# A nanobody on the helices of Cdc16

The starting design is a nanobody that lays its CDRs and part of its framework across a mostly helical stretch of cell division cycle protein 16 homolog (Cdc16, isoform X2). All structures and outcomes here are computed, and none has been measured in the lab.

Target sequence: MFQVTVDKWEPLLNNLGHVCRKLKKYAEALDYHRQALVLIPQNASTYSAIGYIHSLMGNFENAVDYFHTALGLRRDDTFSVTMLGHCIEMYIGDSEAYIGNLK

Starting nanobody, numbered sequentially rather than by an antibody scheme: QVQLQESGGGSVQAGGSLTLSCAASGYSLSGYINGWFRQAPGKENEGVAAILSIGDLETYADSVKGRFTISRDNAKDTVYLRMNSLKPEDTAIYYCASLKIVTLSGEIEYYWGQGTQVTVSS

Predicted structure:
């Protein structure tokens, strides 16, 4: 007998977050990705998705924190590395110095 | 007393259509995300479609995009899955489920039905 465990919702919740983001419903998008994190708190891609939404909203300090968390979970995510650099440049005006410290 | 009841399953030839229904009782669908999941023999459970309680925003698994449509009737507290252009690969037990997560507290309310069999013959 099969059961639908609650963690099987995680991909659908992240997809809802992506759909909301594409529709520019950023508050809703963040909420769905955060719900996905309640179920699977170690998914680096979810933190990267949240960081991206914050960057689109101009919340660059928050975006940096989330991309940094994503990279702590999966170091080889080139999207998160690139976006971290962009968000640092927007937030503190010296992304090269900050990026150098992370490497 | 919270219950979800699926109906509308059955056998159909490839290329055919079926509509599944999921009636909720003991609670209102508003405030919950509603979804359909399926499990084929020997496979993991997969999410098929989900619909928000507000605004009727929808998402689908890639394998069913363009063929399946999830919808909701608020007056009847019922969620539907309209399945068109059915393939033998769609053969599975289909489960409807409702989810509410309060992100601040991490509280989870999760309900799911008993499942309904869909069989698609070639």

The binder's I33, F37, A97, L99 and Y110 surround the target's W9. CDR2 covers the target's L12, L16, V19 and L23, CDR3 reaches the helix bearing Q35 and V38, and framework residue E44 forms a salt bridge with the target's K8. Each variant is compared with the template, the best design so far, which begins as this one.

## CDR3 and the target's W9

What does L99->I/I101->S do in CDR3? The variant ranks level with the template, which stays. I99 keeps the target's W9 but loses L13, and the small serine only grazes Q35, where I101 lay against Q35, V38 and L39. The binder's L104 picks up V38, which may compensate.

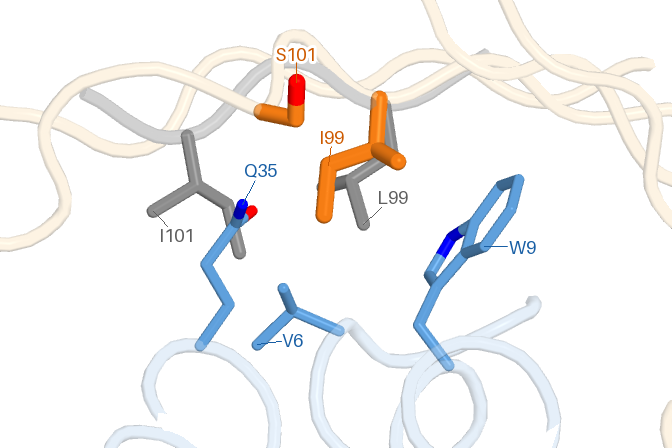
L99->I/I101->S near the target's V6, W9 and Q35, with the old binder laid onto the new pose, old side chains in gray, new ones in orange and target residues in blue. In every panel, a dashed line is a polar contact in that particular model; some don't hold up in repeat predictions, and the text doesn't count them.

Can two charges, I101->R/Y110->E, go into the same loop? Predicted affinity is essentially unchanged, and neither is kept. R101 hardly reaches the target's Q35, though the binder's V102 gains a backbone hydrogen bond there. E110 trades the tyrosine's packing on target residues V4 to V6 and W9, and its hydrogen bond to V4, for a hydrogen bond to W9.

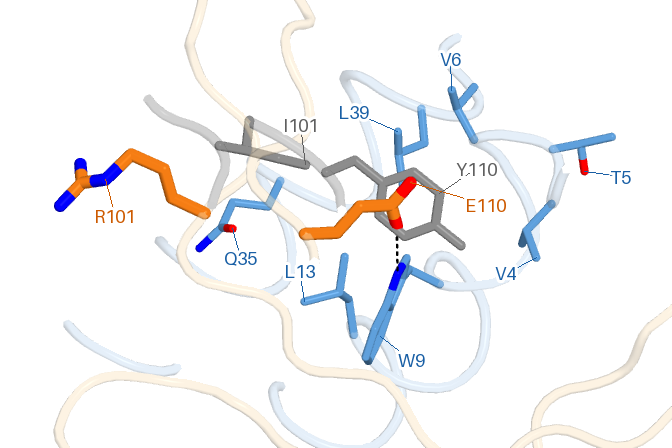
I101->R/Y110->E with the target's V4, T5, V6, W9, Q35 and L39.

How does N34->S/A97->T/L99->I/Y110->R fare across CDR1 and CDR3? It is a far poorer predicted binder and is dropped. No reliable pose emerges. All four original residues touched the target's W9, N34 only faintly, so that site may be disrupted. I99 was tolerated earlier, which casts more suspicion on the other three.

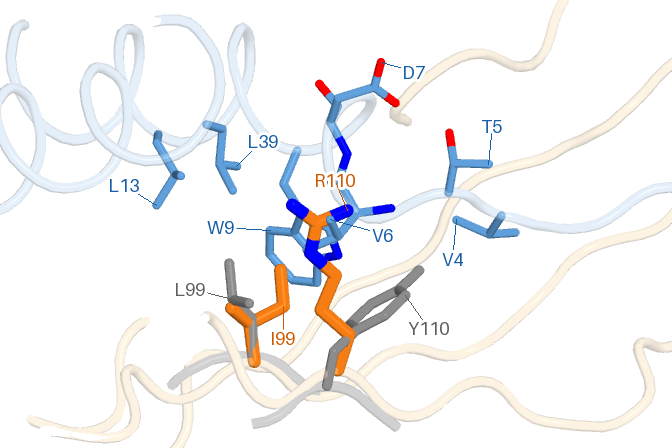
L99->I and Y110->R near the target's V6, W9 and L13, with the variant laid onto the earlier design's pose.

## CDR2 and its neighbors

What comes of L57->I/E109->T, in CDR2 and CDR3? Predicted affinity increases, and this becomes the template. I57 keeps the leucine's hydrophobic contacts with the target's V19 and L23 and adds K25, while the binder's N45 gains K8. Position 109 has no lasting contact in either form, but the two replacements are not tested apart.

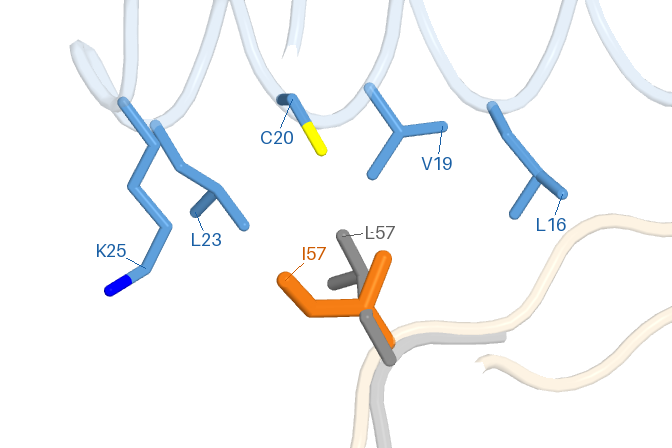
L57->I beside the target's V19, L23 and K25.

And L52->T alone, in CDR2? It ranks higher and is carried forward. The smaller, more polar threonine still meets the target's L16 and Y32. The binder's D56 now forms a salt bridge with K25, while the newly gained contacts of I57 and N45 disappear. A shorter side chain plausibly lets the loop settle in favor of that charge pair.

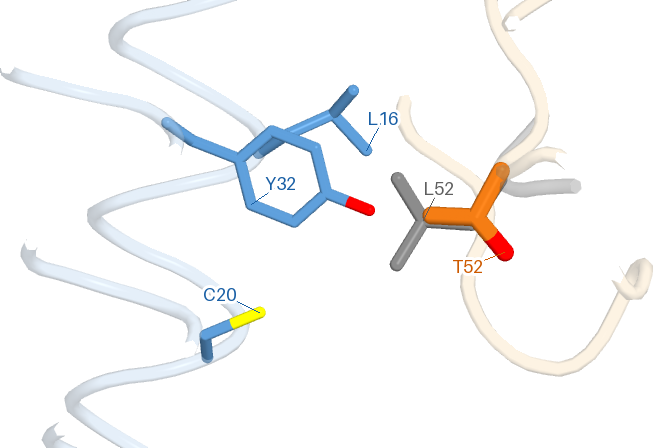
L52->T with the target's L16, C20 and Y32.

What happens with G35->D/T52->F, in CDR1 and CDR2? Predicted affinity decreases sharply, so the template stands. The variant has no dependable pose. Aspartate may bury a charge where glycine just brushed the target's W9, and phenylalanine may be too large for the space by L16 and Y32.

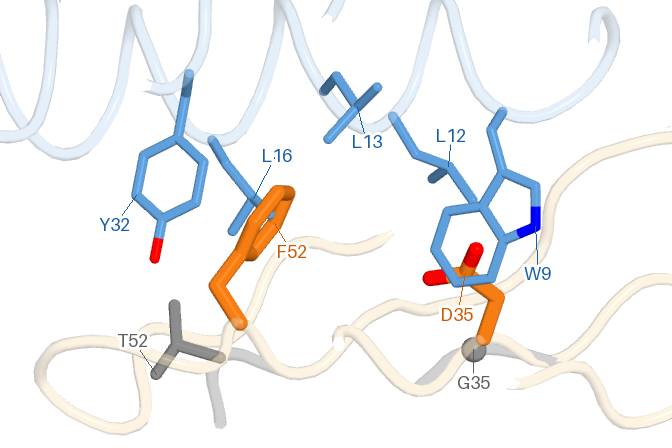
G35->D/T52->F near the target's W9, L16 and Y32, with the variant laid onto the earlier design's pose.

## Around W9 and out toward K25

Where does I33->V/I101->V/V102->D/Y110->D, in CDR1 and CDR3, leave the design? It is a better predicted binder, and all four replacements enter the template. V33 keeps the target's W9 but releases L16 and Y32, and V101 keeps Q35 and V38 but releases L39. D110 touches only V6, and position 102 still has no stable partner.

Meanwhile the binder's W112 comes to rest on the target's V4 and W9, as F37 and Y95 leave V4. Removing the tyrosine may make room for this tryptophan, though no single replacement can be credited.

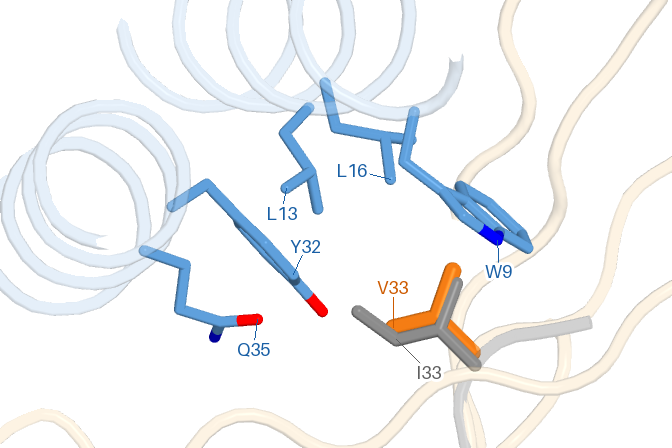
I33->V among the target's W9, L16 and Y32.

Does L29->I/G55->E, in CDR1 and CDR2, matter? The ranking hardly moves, and the template stays. Position 29 remains off the interface. E55 gains a salt bridge to the target's K25, but the binder's D56 loses its own, and E55 sits near the like-charged target residue E28. The net effect looks like an even exchange.

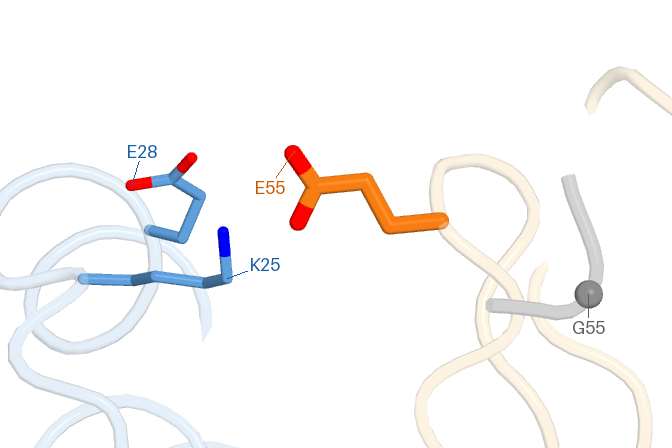
G55->E near the target's K25 and E28, with the old binder laid onto the new pose.

What about E58->T/S105->T, in CDR2 and CDR3? Predicted affinity holds steady, and the pair is left out. Either residue at 58 only skims the target's L16 and V19, and position 105 makes no persistent contact.

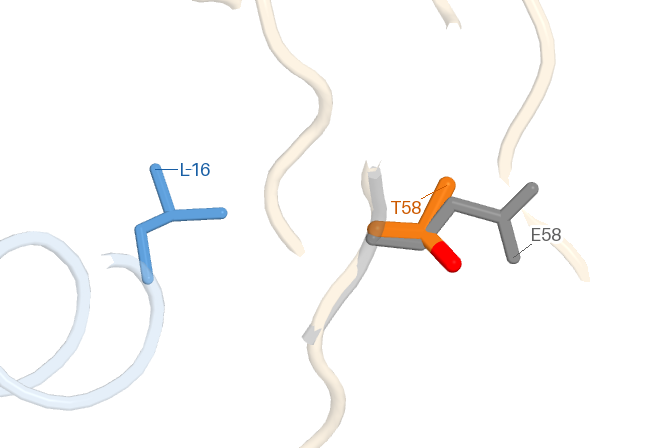
E58->T next to the target's L16.

## The faces around L16 and Q35

How does V33->L/A50->G/T52->S/V101->K, spanning all three CDRs, compare? It ranks much lower and is set aside. L33 adds the target's L16 and Y32 to W9, and K101 gives up V38 but forms a salt bridge with D31. However, G50 and S52 lose most of their predecessors' packing on L12, L16 and Y32, and the binder's I57 and T103 shed contacts too. That loss probably outweighs the gains.

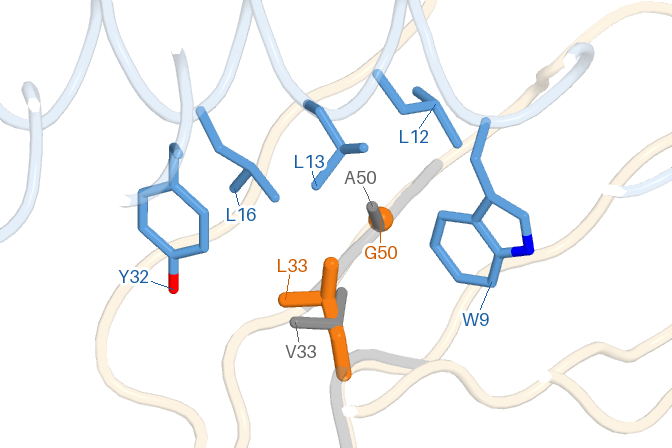
V33->L and A50->G with the target's W9, L12, L16 and Y32.

What does E58->T do by itself? It ranks alongside the template and is not adopted. Contact with the target's L16 and V19 stays marginal, suggesting that this glutamate's charge matters little.

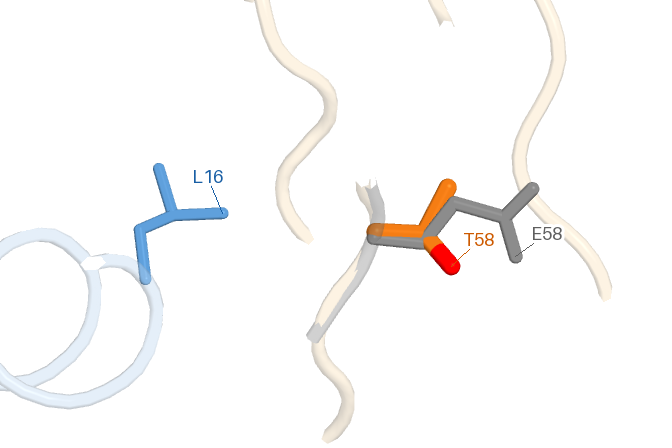
E58->T and the target's L16.

How about T59->I/A97->I/L99->K/I108->V, in CDR2 and CDR3? This is a much poorer predicted binder and goes no further. With no trustworthy pose, the cause is uncertain. Isoleucines add bulk where T59 met the target's N15 and L16 and A97 met W9. Lysine brings charge to the hydrophobic patch at W9 and L13, and valine shortens the side chain facing V38 and L39.

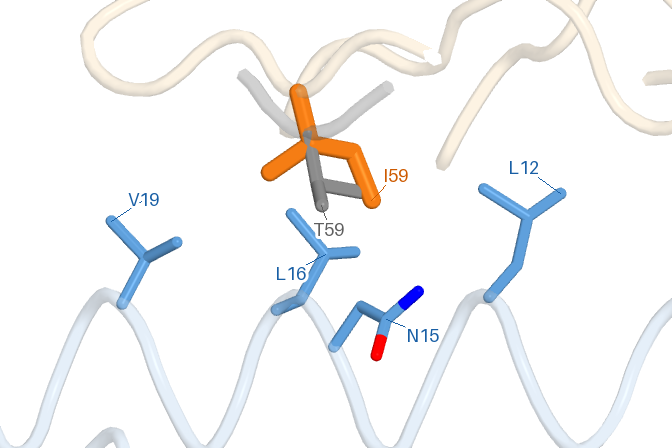
T59->I near the target's L12, N15, L16 and V19.

What do two aromatics, V33->F/E58->W, bring to CDR1 and CDR2? Predicted affinity decreases steeply, and the template is retained. F33 extends beyond the target's W9 to L13, Y32 and Q35, while W58 stays peripheral. The binder's I57 loses L23 and its N45 loses F2, so the extra bulk may shift the nanobody out of place.

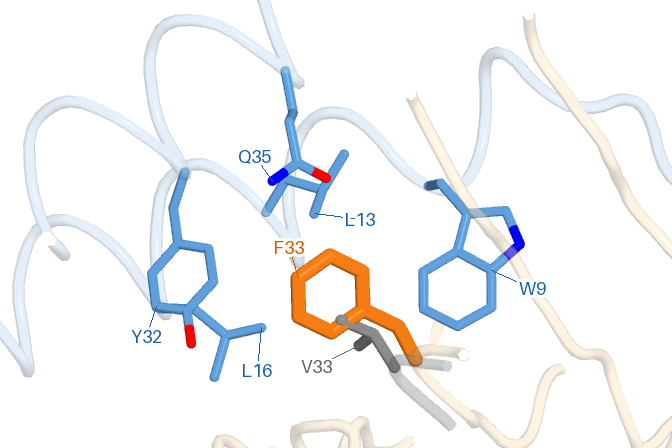
V33->F among the target's W9, L13, Y32 and Q35.

What follows from G35->I/T103->R, in CDR1 and CDR3? The variant ranks far lower and is discarded. No pose can be assigned with confidence. Isoleucine may crowd the target's W9, which glycine scarcely touched. Arginine replaces a threonine that lay against the target's R34 and Q35, risking repulsion from R34.

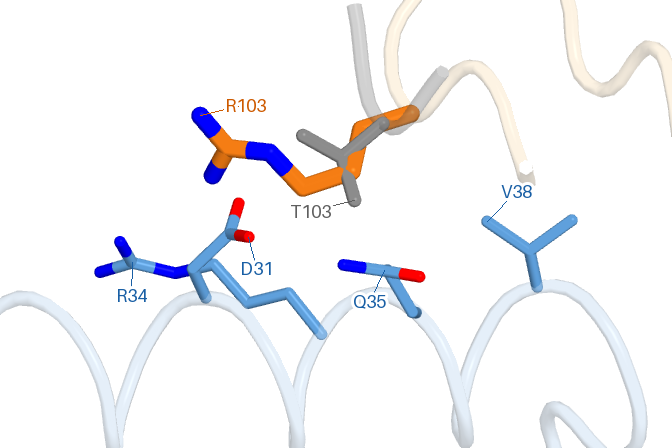
T103->R near the target's D31, R34, Q35 and V38.

How do the leucines of T59->L/I108->L fit CDR2 and CDR3? They make a far poorer predicted binder and are not kept. L59 adds the target's L12 to N15 and L16, while L108 holds L39 but loses V38. The binder's Q39, T52 and D110 lose F2, Y32 and V6 respectively, hinting that the change in shape spreads across the interface.

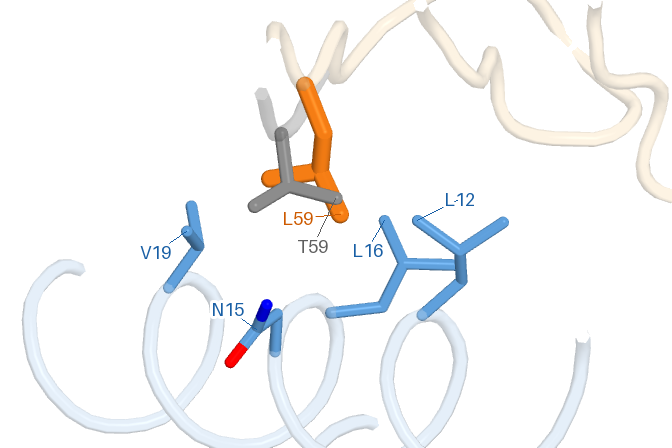
T59->L with the target's L12, N15, L16 and V19.

What does L99->V/T103->V do in CDR3? Predicted affinity stays about the same, as does the template. V99 retains the target's W9 without L13. V103 matches the threonine's contacts with R34 and Q35, suggesting that the hydroxyl is dispensable.

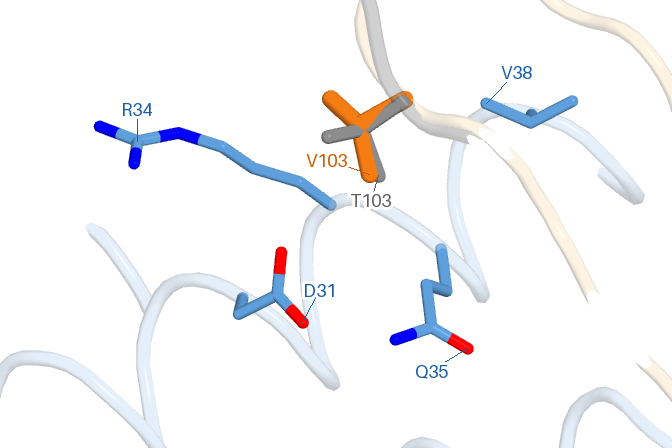
T103->V beside the target's D31, R34, Q35 and V38.

## The whole interface

The best design carries I33->V/L52->T/L57->I/I101->V/V102->D/E109->T/Y110->D. It ranks far higher than the start, and its interface is predicted with confidence.

Final sequence: QVQLQESGGGSVQAGGSLTLSCAASGYSLSGYVNGWFRQAPGKENEGVAAITSIGDIETYADSVKGRFTISRDNAKDTVYLRMNSLKPEDTAIYYCASLKVDTLSGEITDYWGQGTQVTVSS

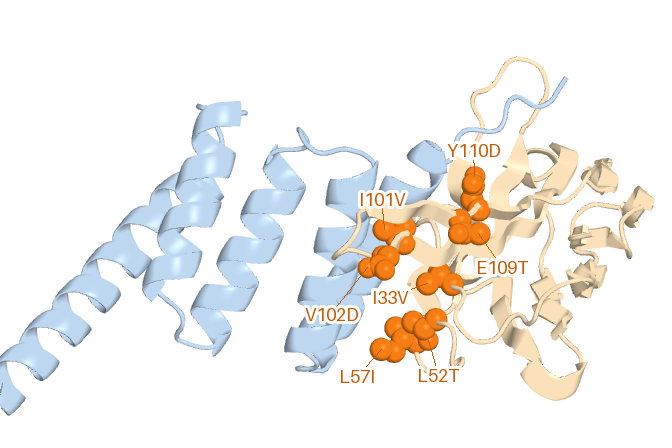
The final complex, with the target in pale blue, the binder in pale orange and side chains that differ from the start as orange spheres.

The predictions favor a close, hydrophobic fit around the target's W9, supplied by the binder's V33, F37, A97, W112 and a leucine, isoleucine or valine at 99. Along the target's L12 to L23, they favor compact side chains at binder positions 50, 52 and 59 and an aliphatic one at 57. Threonine at 52 is the only gain traced to a single replacement.

The binder's V101, I108 and a threonine or valine at 103 cover the target's R34 to L39, although 101 also tolerates polar residues in some variants. At the edges, binder acids E44 and D56 pair with the target's K8 and K25, and a short acid suits position 110.

The predictions argue against enlarging the binder's V33, G35, T59 or A97, placing lysine at 99, or shrinking 50 and 52 together, though each was tried only alongside other replacements. Extra contacts at one position are no guarantee of higher predicted affinity when the rest of the interface loosens.